# Substitutions in a minibinder against an HTH iclR-type domain-containing protein

Target, a bacterial HTH iclR-type domain-containing protein: MHPGRKPVHLVAAGGKPQGRQGIWEAIRAARESFTLPGLVAATDIHRDTVRSYLRGLEAAGYIVALDRPNFADGATKVYQLVRDVGVEAPRVTRDGKPVTQGAAQEQMWRTMKMIRGDFSWRDLAIAAATAETPVAEEAAKDYCANLAKAGYLAVVTVGKGVVGAGKAGGVPTRYRFNRAKNTGPKPPMVQRVNSVFDPNLRRVVWIEEVRHDG

Starting design, a 69-residue minibinder: MRRRFNRPERAFLRLLFGDNDEVHDEIASAASSSAALSAALAEIFKAYGVDESDYDFLEKQIKRLMNVR

Computed backbone of the complex, before any changes:
Amino acid sequence: MHPGRKPVHLVAAGGKPQGRQGIWEAIRAARESFTLPGLVAATDIHRDTVRSYLRGLEAAGYIVALDRPNFADGATKVYQLVRDVGVEAPRVTRDGKPVTQGAAQEQMWRTMKMIRGDFSWRDLAIAAATAETPVAEEAAKDYCANLAKAGYLAVVTVGKGVVGAGKAGGVPTRYRFNRAKNTGPKPPMVQRVNSVFDPNLRRVVWIEEVRHDG
Amino acid sequence: MRRRFNRPERAFLRLLFGDNDEVHDEIASAASSSAALSAALAEIFKAYGVDESDYDFLEKQIKRLMNVR
Repeated sequence: MHPGRKPVHLVAAGGKPQGRQGIWEAIRAARESFTLPGLVAATDIHRDTVRSYLRGLEAAGYIVALDRPNFADGATKVYQLVRDVGVEAPRVTRDGKPVTQGAAQEQMWRTMKMIRGDFSWRDLAIAAATAETPVAEEAAKDYCANLAKAGYLAVVTVGKGVVGAGKAGGVPTRYRFNRAKNTGPKPPMVQRVNSVFDPNLRRVVWIEEVRHDG
Repeated sequence: MRRRFNRPERAFLRLLFGDNDEVHDEIASAASSSAALSAALAEIFKAYGVDESDYDFLEKQIKRLMNVR
């Protein structure tokens, strides 16, 4: 998480895409030949942000630099889109690795909103997984537990752990989605952040980049 | 042609749609072809108030878990 950023996947009112989505849309519009300066001009997004995303897209194999016969030292690199995966911008780090921190949570959120009855974190992991982004049982368990703490899920049946002796697997906790807390299409984001607790003051005096009383 | 679902598939239907026999019957009737199922799911999603941005995702998940295509 970075200072000053908002976790916004959706276009704000008025239809303007932000961040990587805006860059991706510009790339798809100019797919055969585009440059860093051209994308900056087309998107009005800060050059460093565009450069970082292009680096990630190139590393992940979505775009390639064209080998132009007259390419001199210092000349602007020209890119071509070679893997168009559709309208949603690929979520990659600057090194080309998939961004997994939000993907599984998004898949689980989209799935649990559809579920009409009770479900376990095991049910959710199975139902929410995709070939591109698996949902580990531990991730589903943690997400459900955190969303229950935040009021998005109600605990219907408290689970029991496996104690070993002759019993098949533990009994997982079962949840129900709280319809009053369906705040929208964006997944609530479980975040792990640093904080400083001062026991002399008996409170958290600093927390990294999130609302700490939500 | 009405699809007969096995026990895991029926459990998944119950998970997603609850005990709504009408929806279960509609899905069973449509699940003989991927195209028919897609059309039925779109109508069901509309009736359930599902966000259109989730249609493609949920359709794919349902087809995978119901062993349609």

The site centers on two helical stretches of the target, Gln107 to Met114 and Asp123 to Ala128, and the loops that follow them. Met114, Ile115 and Ala127 offer nonpolar surface, while Arg110, Lys113 and Arg116 supply positive charge. The binder meets this surface with helices 1, 3 and 4.

All structures and outcomes here come from computation, and none has been measured. Each round makes substitutions in the working design, the best so far, and is judged against it.

## Round 1: Leu15Trp/Val50Ile

Binder Leu15, in helix 1, rests against target Ile115, Phe119 and Asp123 and shares a backbone hydrogen bond with Arg116. Binder loop residue Val50 grazes target Met114. Predicted affinity is far lower, and the pair is dropped. The model cannot place the variant reliably. Tryptophan may crowd its neighbors, but neither substitution is tested alone.

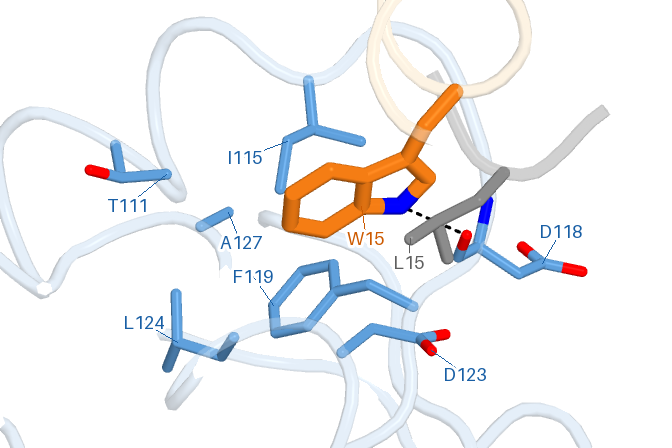
Leu15Trp near target Ile115, Phe119 and Asp123, with the old side chain gray, the new one orange and target residues blue. These views use one predicted model apiece and draw its polar contacts as dashes; the text counts only contacts that most of the models share.

## Round 2: Asp51Ala

Asp51, in the binder loop before helix 4, lightly brushes target Pro185. The substitution is predicted to be harmless but brings no gain, so Asp51 stays. Alanine makes no lasting target contact, and the carboxylate seems to contribute little at this stage.

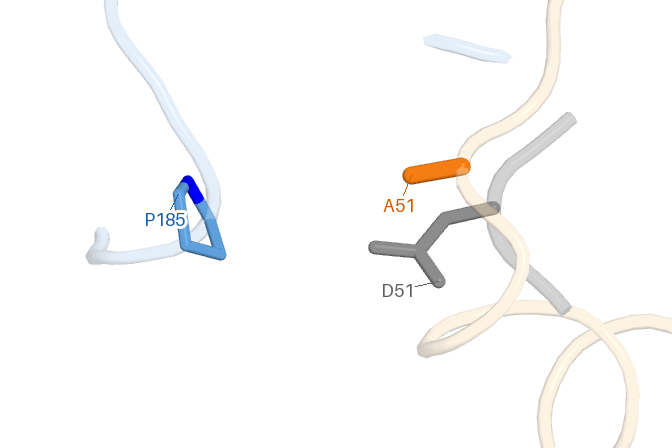
Asp51Ala beside target Pro185.

## Round 3: Leu16Trp/Arg64Ile

Binder Leu16 in helix 1 touches target Met114 and bonds backbone to backbone with Arg116. Binder Arg64 in helix 4 hydrogen-bonds to the target backbone at Ile126 and Ala129. The pair comes out about level in the prediction and is not kept.

Trp16 retains the leucine's contacts and adds target Thr111, Ile115 and Ala127, while binder Leu15 gains a backbone bond to target Gly117. Ile64 loses touch with the target. A gain at one position may offset a loss at the other.

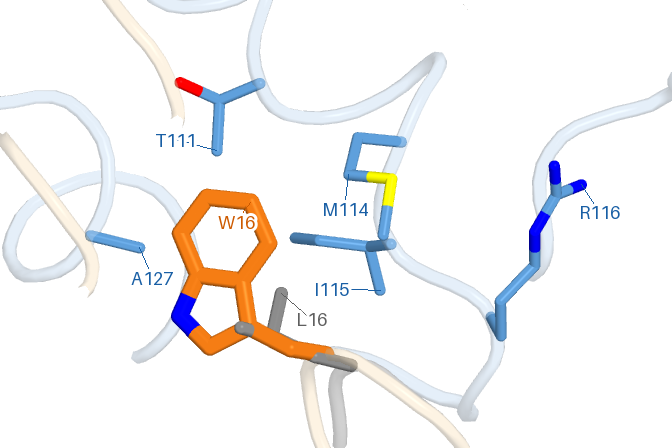
Leu16Trp among target Thr111, Met114, Ile115, Arg116 and Ala127.

## Round 4: Phe17Val/Phe57Lys

Binder Phe17 in helix 1 leans on target Met114, and binder Phe57 in helix 4 lies along target Gln107 and Arg110. The calculation strongly disfavors the pair, so both rings stay. No dependable binding geometry emerges. Valine may cover Met114 poorly, and lysine may be repelled by Arg110, but their effects cannot be separated.

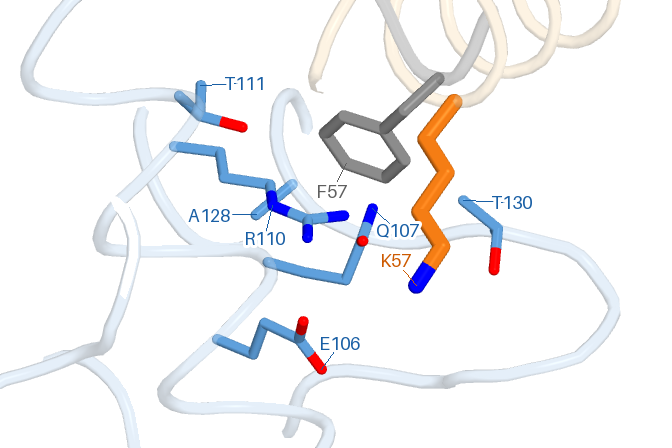
Phe57Lys near target Gln107, Arg110 and Thr130.

## Round 5: Leu65Met

Leu65, late in binder helix 4, sits against target Ala127. Predicted affinity is essentially unchanged, and leucine is retained. Methionine only skims target Ile126, suggesting that the leucine's contact is not critical.

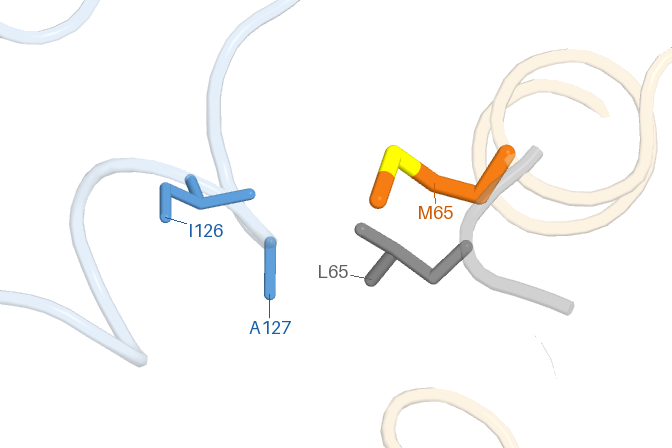
Leu65Met beside target Ile126 and Ala127.

## Round 6: Leu15Phe/Phe45Met

Binder Leu15 fits against target Ile115, Phe119 and Asp123, while Phe45 in binder helix 3 touches target Met114. By the model, this variant is less likely to bind, and it is set aside. Its placement is uncertain. A ring may fit poorly at position 15, as is possible in round 1, or the ring at 45 may be missed.

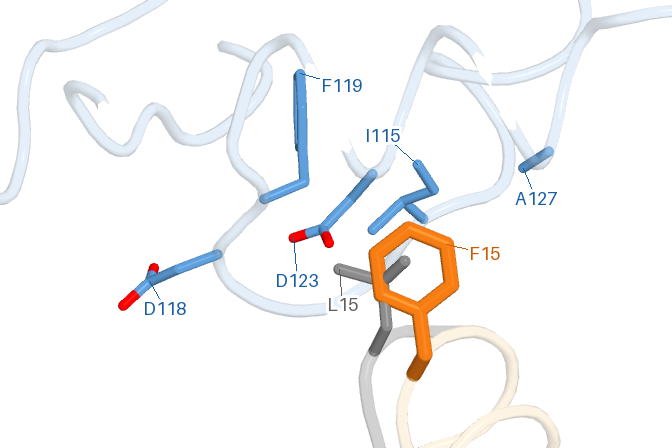
Leu15Phe near target Ile115, Phe119 and Asp123.

## Round 7: Leu58Trp/Gln61Tyr

In binder helix 4, Leu58 contacts target Met114, and Gln61 hydrogen-bonds to the target backbone at Ala127 and Ala129. The pair comes out far behind in the prediction and is discarded. With no trustworthy complex to inspect, the reason is tentative: two large rings may hold the helix off the target, and tyrosine is unlikely to reproduce the amide's bonding geometry.

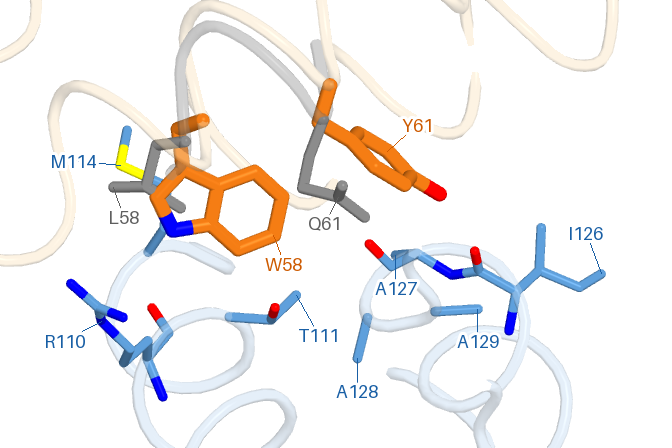
Leu58Trp/Gln61Tyr overlaid on the earlier design's pose, near target Met114, Ala127 and Ala129.

## Round 8: Val50Phe/Asp51Val

These binder loop residues make only glancing contact, Val50 with target Met114 and Asp51 with target Pro185. The change is predicted to be very harmful, and the loop stays as it is. The model settles on no clear arrangement. Since round 2 tolerates removal of the charge, phenylalanine's bulk or valine's branching is the likelier cause.

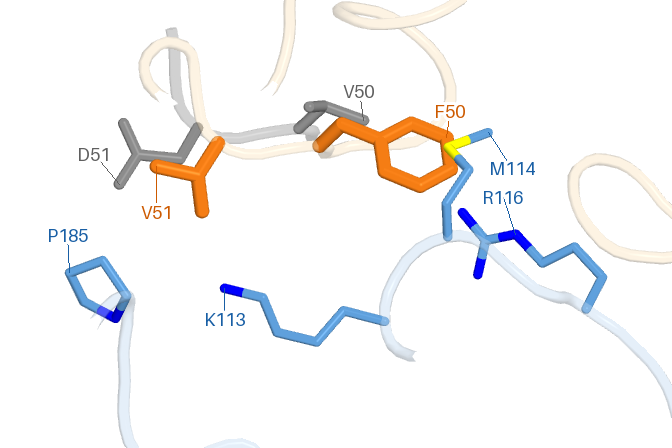
Val50Phe/Asp51Val overlaid on the earlier design's pose, near target Lys113, Met114, Arg116 and Pro185.

## Round 9: Glu59Asp

Glu59 in binder helix 4 has no persistent contact with the target. Shortening it is favored by the calculation, and Asp59 enters the working design. Aspartate keeps the charge and likewise stays clear of the target, so the contacts do not explain the gain.

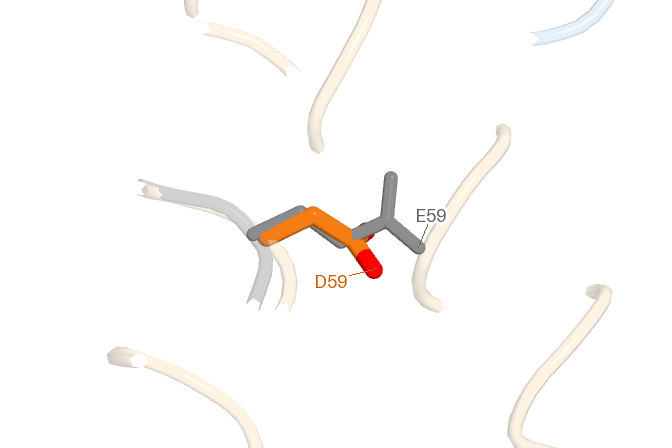
Glu59Asp with the old binder overlaid on the new pose and no target residue near enough to draw.

## Round 10: Gly18Gln/Arg64Met

Gly18, in the binder loop after helix 1, just reaches target Arg116. Binder Arg64 bonds to the target backbone at Ile126 and Ala129. The variant is much less likely to bind, by the model, and is dropped. Its docking is unresolved. Round 3 tolerates losing Arg64, albeit alongside Trp16, so suspicion falls on Gly18, whose flexibility may let the chain turn.

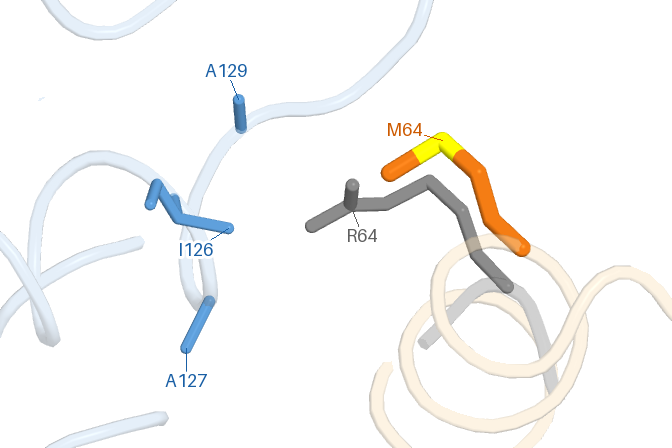
Arg64Met beside target Ile126, Ala127 and Ala129.

## Round 11: Phe12His/Lys60Leu

In the working design, Phe12 in helix 1 covers target Ile126 and Ala127, and Lys60 in helix 4 brushes target Val85. The prediction shows no real difference, and neither substitution is kept. His12 has faint contact with Ile126, and Leu60 has no stable partner. Both positions appear peripheral.

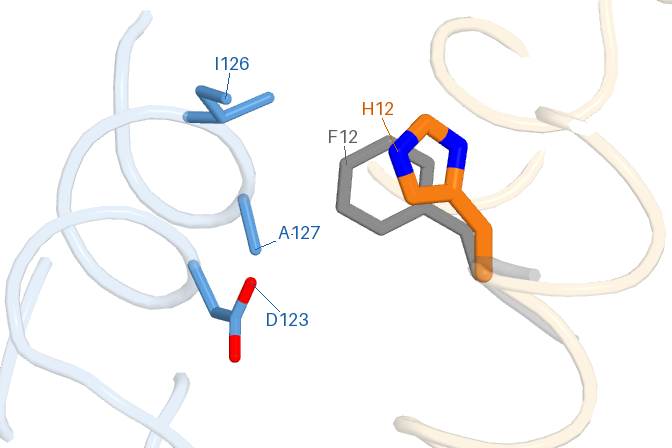
Phe12His near target Asp123, Ile126 and Ala127.

## Round 12: Phe17Tyr

This substitution adds a hydroxyl to binder Phe17, the ring resting on target Met114. Predicted affinity is much lower, so phenylalanine stays. No reliable complex is found. The loss belongs to this position alone, plausibly because the hydroxyl enters a tight, nonpolar space without a hydrogen-bond partner.

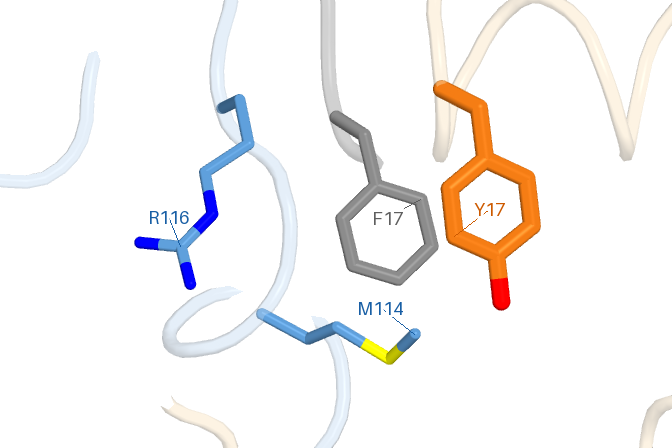
Phe17Tyr beside target Met114 and Arg116.

## Round 13: Leu58His/Leu65Phe

On binder helix 4, Leu58 meets target Met114 and Leu65 meets target Ala127. The pair comes out ahead in the prediction, and both join the working design.

His58 keeps the Met114 contact and hydrogen-bonds to the backbone of target Arg110, while Phe65 spans target Ile126 and Ala127. Elsewhere, binder Asp51 gains a hydrogen bond to target Asn182, and binder Leu16 and Phe57 pick up target Met114 and Thr130, respectively. Binder Phe12 and Arg64 lose their hold on Ile126, as does binder Tyr48 on Met114. The added polar bonds and broader packing plausibly outweigh these losses, though neither substitution can take sole credit.

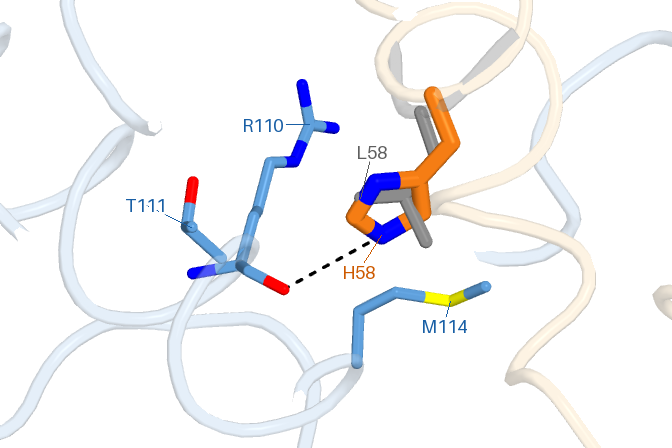
Leu58His near target Arg110, Thr111 and Met114.

## Round 14: Phe57Ser

Binder Phe57 now lies against target Gln107, Arg110 and Thr130. Serine is strongly disfavored by the calculation and is rejected. It reaches only Arg110, and the binder shifts. In helix 1, Leu15 leaves target Asp123, Phe17 leaves target Met114, and Leu16 loses its backbone bond to target Arg116. The large ring appears to brace the whole interface.

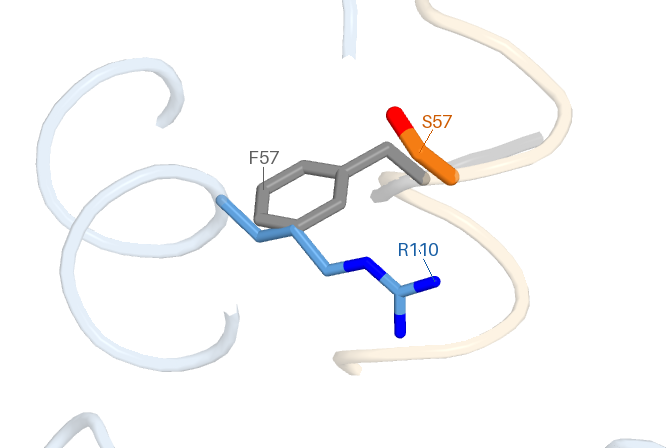
Phe57Ser beside target Arg110, with the old binder overlaid on the new pose.

## Round 15: Asp56Phe

Asp56 in binder helix 4 touches target Val87 and sits near the like charge of target Glu88. The substitution is predicted to be harmful and is not kept.

Phe56 contacts both residues, but the binder moves. Its Gln61 trades the backbone of target Ala129 for a bond to Thr111, its Phe57 leaves target Thr130, and its Leu16 loses the backbone bond to target Arg116. Any relief of repulsion seems too small to pay for this rearrangement.

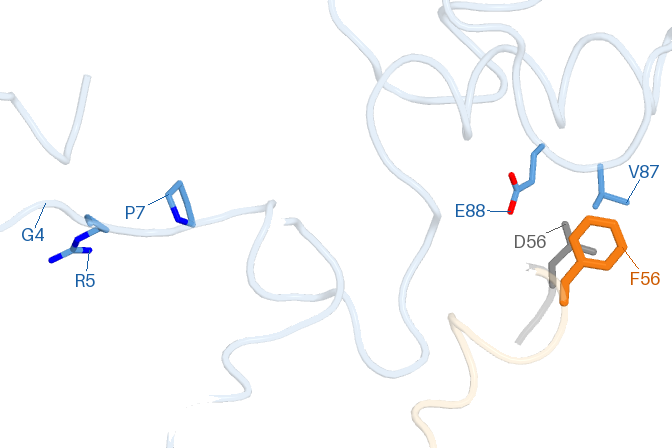
Asp56Phe near target Arg5, Val87 and Glu88.

## Round 16: Ala47Glu/Asp56Gly

Ala47 in binder helix 3 has no regular target partner, while binder Asp56 lies by target Val87 and Glu88. This pair comes out behind in the prediction, leaving the working design unchanged.

Glu47 finds no partner either, and Gly56 only grazes Glu88. Binder Tyr48 gains a backbone hydrogen bond with target Arg116, but binder Leu16, Phe57 and Gln61 change as in round 15. The repeated pattern suggests that Asp56 helps position helix 4, although Glu47 may also contribute.

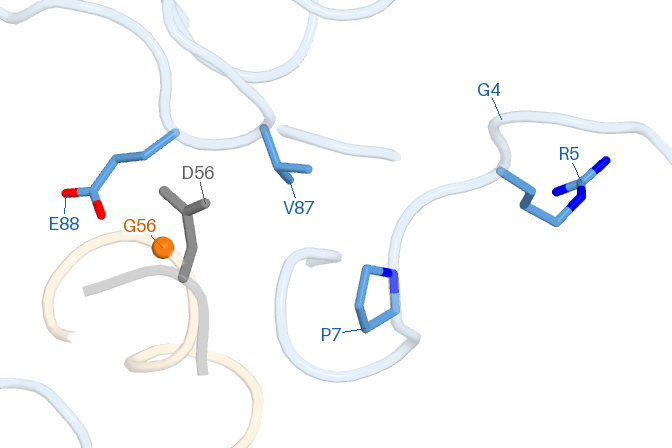
Asp56Gly near target Arg5, Val87 and Glu88.

## Round 17: Glu9Ala/Tyr48Trp

Glu9 in binder helix 1 makes no sustained target contact, and Tyr48 in helix 3 rests on target Arg116. Predicted affinity is higher, and both substitutions are carried forward.

Trp48 still lies against Arg116 and adds a backbone hydrogen bond to it, while binder Leu16 loses its own. A broad indole suits arginine's flat, charged group, which may explain the gain. Alanine could also stabilize helix 1, and the two effects are not separated.

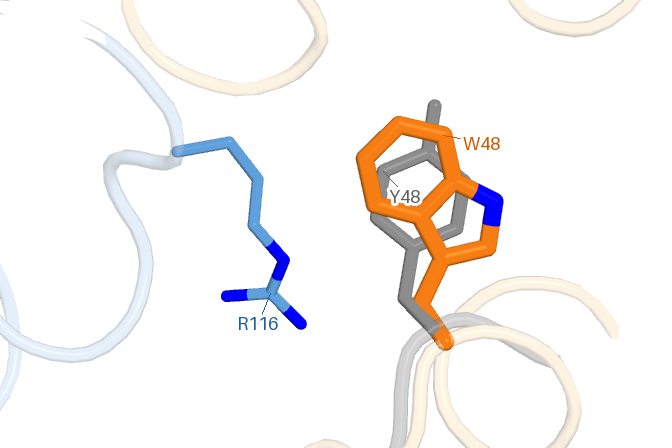
Tyr48Trp beside target Arg116, with the old binder overlaid on the new pose.

## Round 18: Leu15Met/Phe17Leu

In binder helix 1, Leu15 now touches target Ile115 and Asp123, and Phe17 touches target Met114. The calculation disfavors the pair, and it is dropped.

Met15 adds target Phe119 and backbone bonds to Arg116 and Gly117, and binder Leu16 gains Ile115 and recovers its Arg116 bond. However, Leu17 only skims Met114 and Arg116. Binder Val50 loses Met114, and binder Trp48 and Asp51 lose their hydrogen bonds to target Arg116 and Asn182. The gains around helix 1 apparently fail to repay these losses.

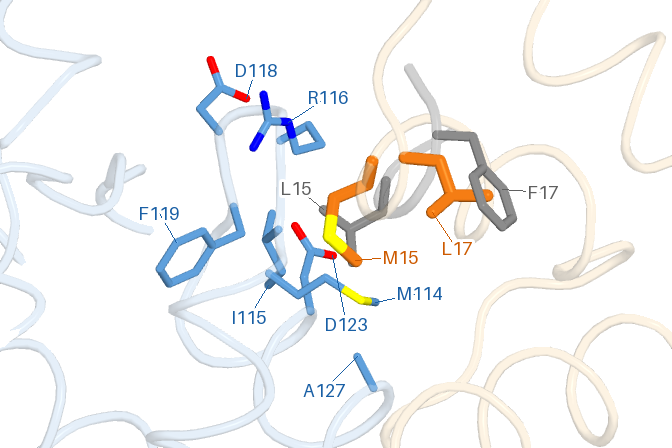
Leu15Met/Phe17Leu among target Met114, Ile115, Arg116, Phe119 and Asp123.

## The final design

The best design overall is the one from round 17: MRRRFNRPARAFLRLLFGDNDEVHDEIASAASSSAALSAALAEIFKAWGVDESDYDFHDKQIKRFMNVR

It carries Glu9Ala/Tyr48Trp/Leu58His/Glu59Asp/Leu65Phe. It comes out far ahead of the start in the prediction, and its interface is modelled with confidence.

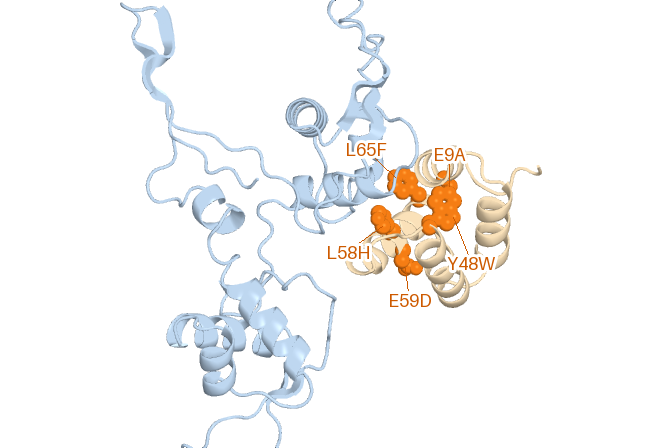
The whole final complex, with the target pale blue, the binder pale orange and side chains that differ from the start as orange spheres.

## What this target wants from a binder

The predictions favor a largely nonpolar enclosure for target Met114, built from binder Leu16, Phe17, Phe45, Val50 and the ring of His58. Single substitutions give the clearest support to phenylalanine at 17 and at 57, where it lies along target Gln107, Arg110 and Thr130. Leucine remains preferred at binder position 15, though its alternatives appear only in pairs.

Around this core, the favored design matches the target's polar groups. Binder Asp54 forms salt bridges with target Arg110 and Lys113, and binder Asp51 engages target Lys113 and Asn182. Binder His58, Gln61 and Arg64 hydrogen-bond to the target backbone. Aromatic rings at binder positions 48 and 65, each favored as part of a pair, cover target Arg116 and the Ile126 and Ala127 patch, respectively. Aspartate is preferred at 56 despite a nearby like charge, and at 59 for reasons the contacts do not reveal.

The calculations argue against a hydroxyl on the ring at 17 and a small polar residue at 57. Paired substitutions also caution against shrinking residue 17, replacing Gly18, or adding large rings at 15, at 50, or at 58 and 61 together. Positions 12, 60 and 65 look more forgiving. New local contacts are no guarantee of higher predicted affinity when they cost contacts elsewhere.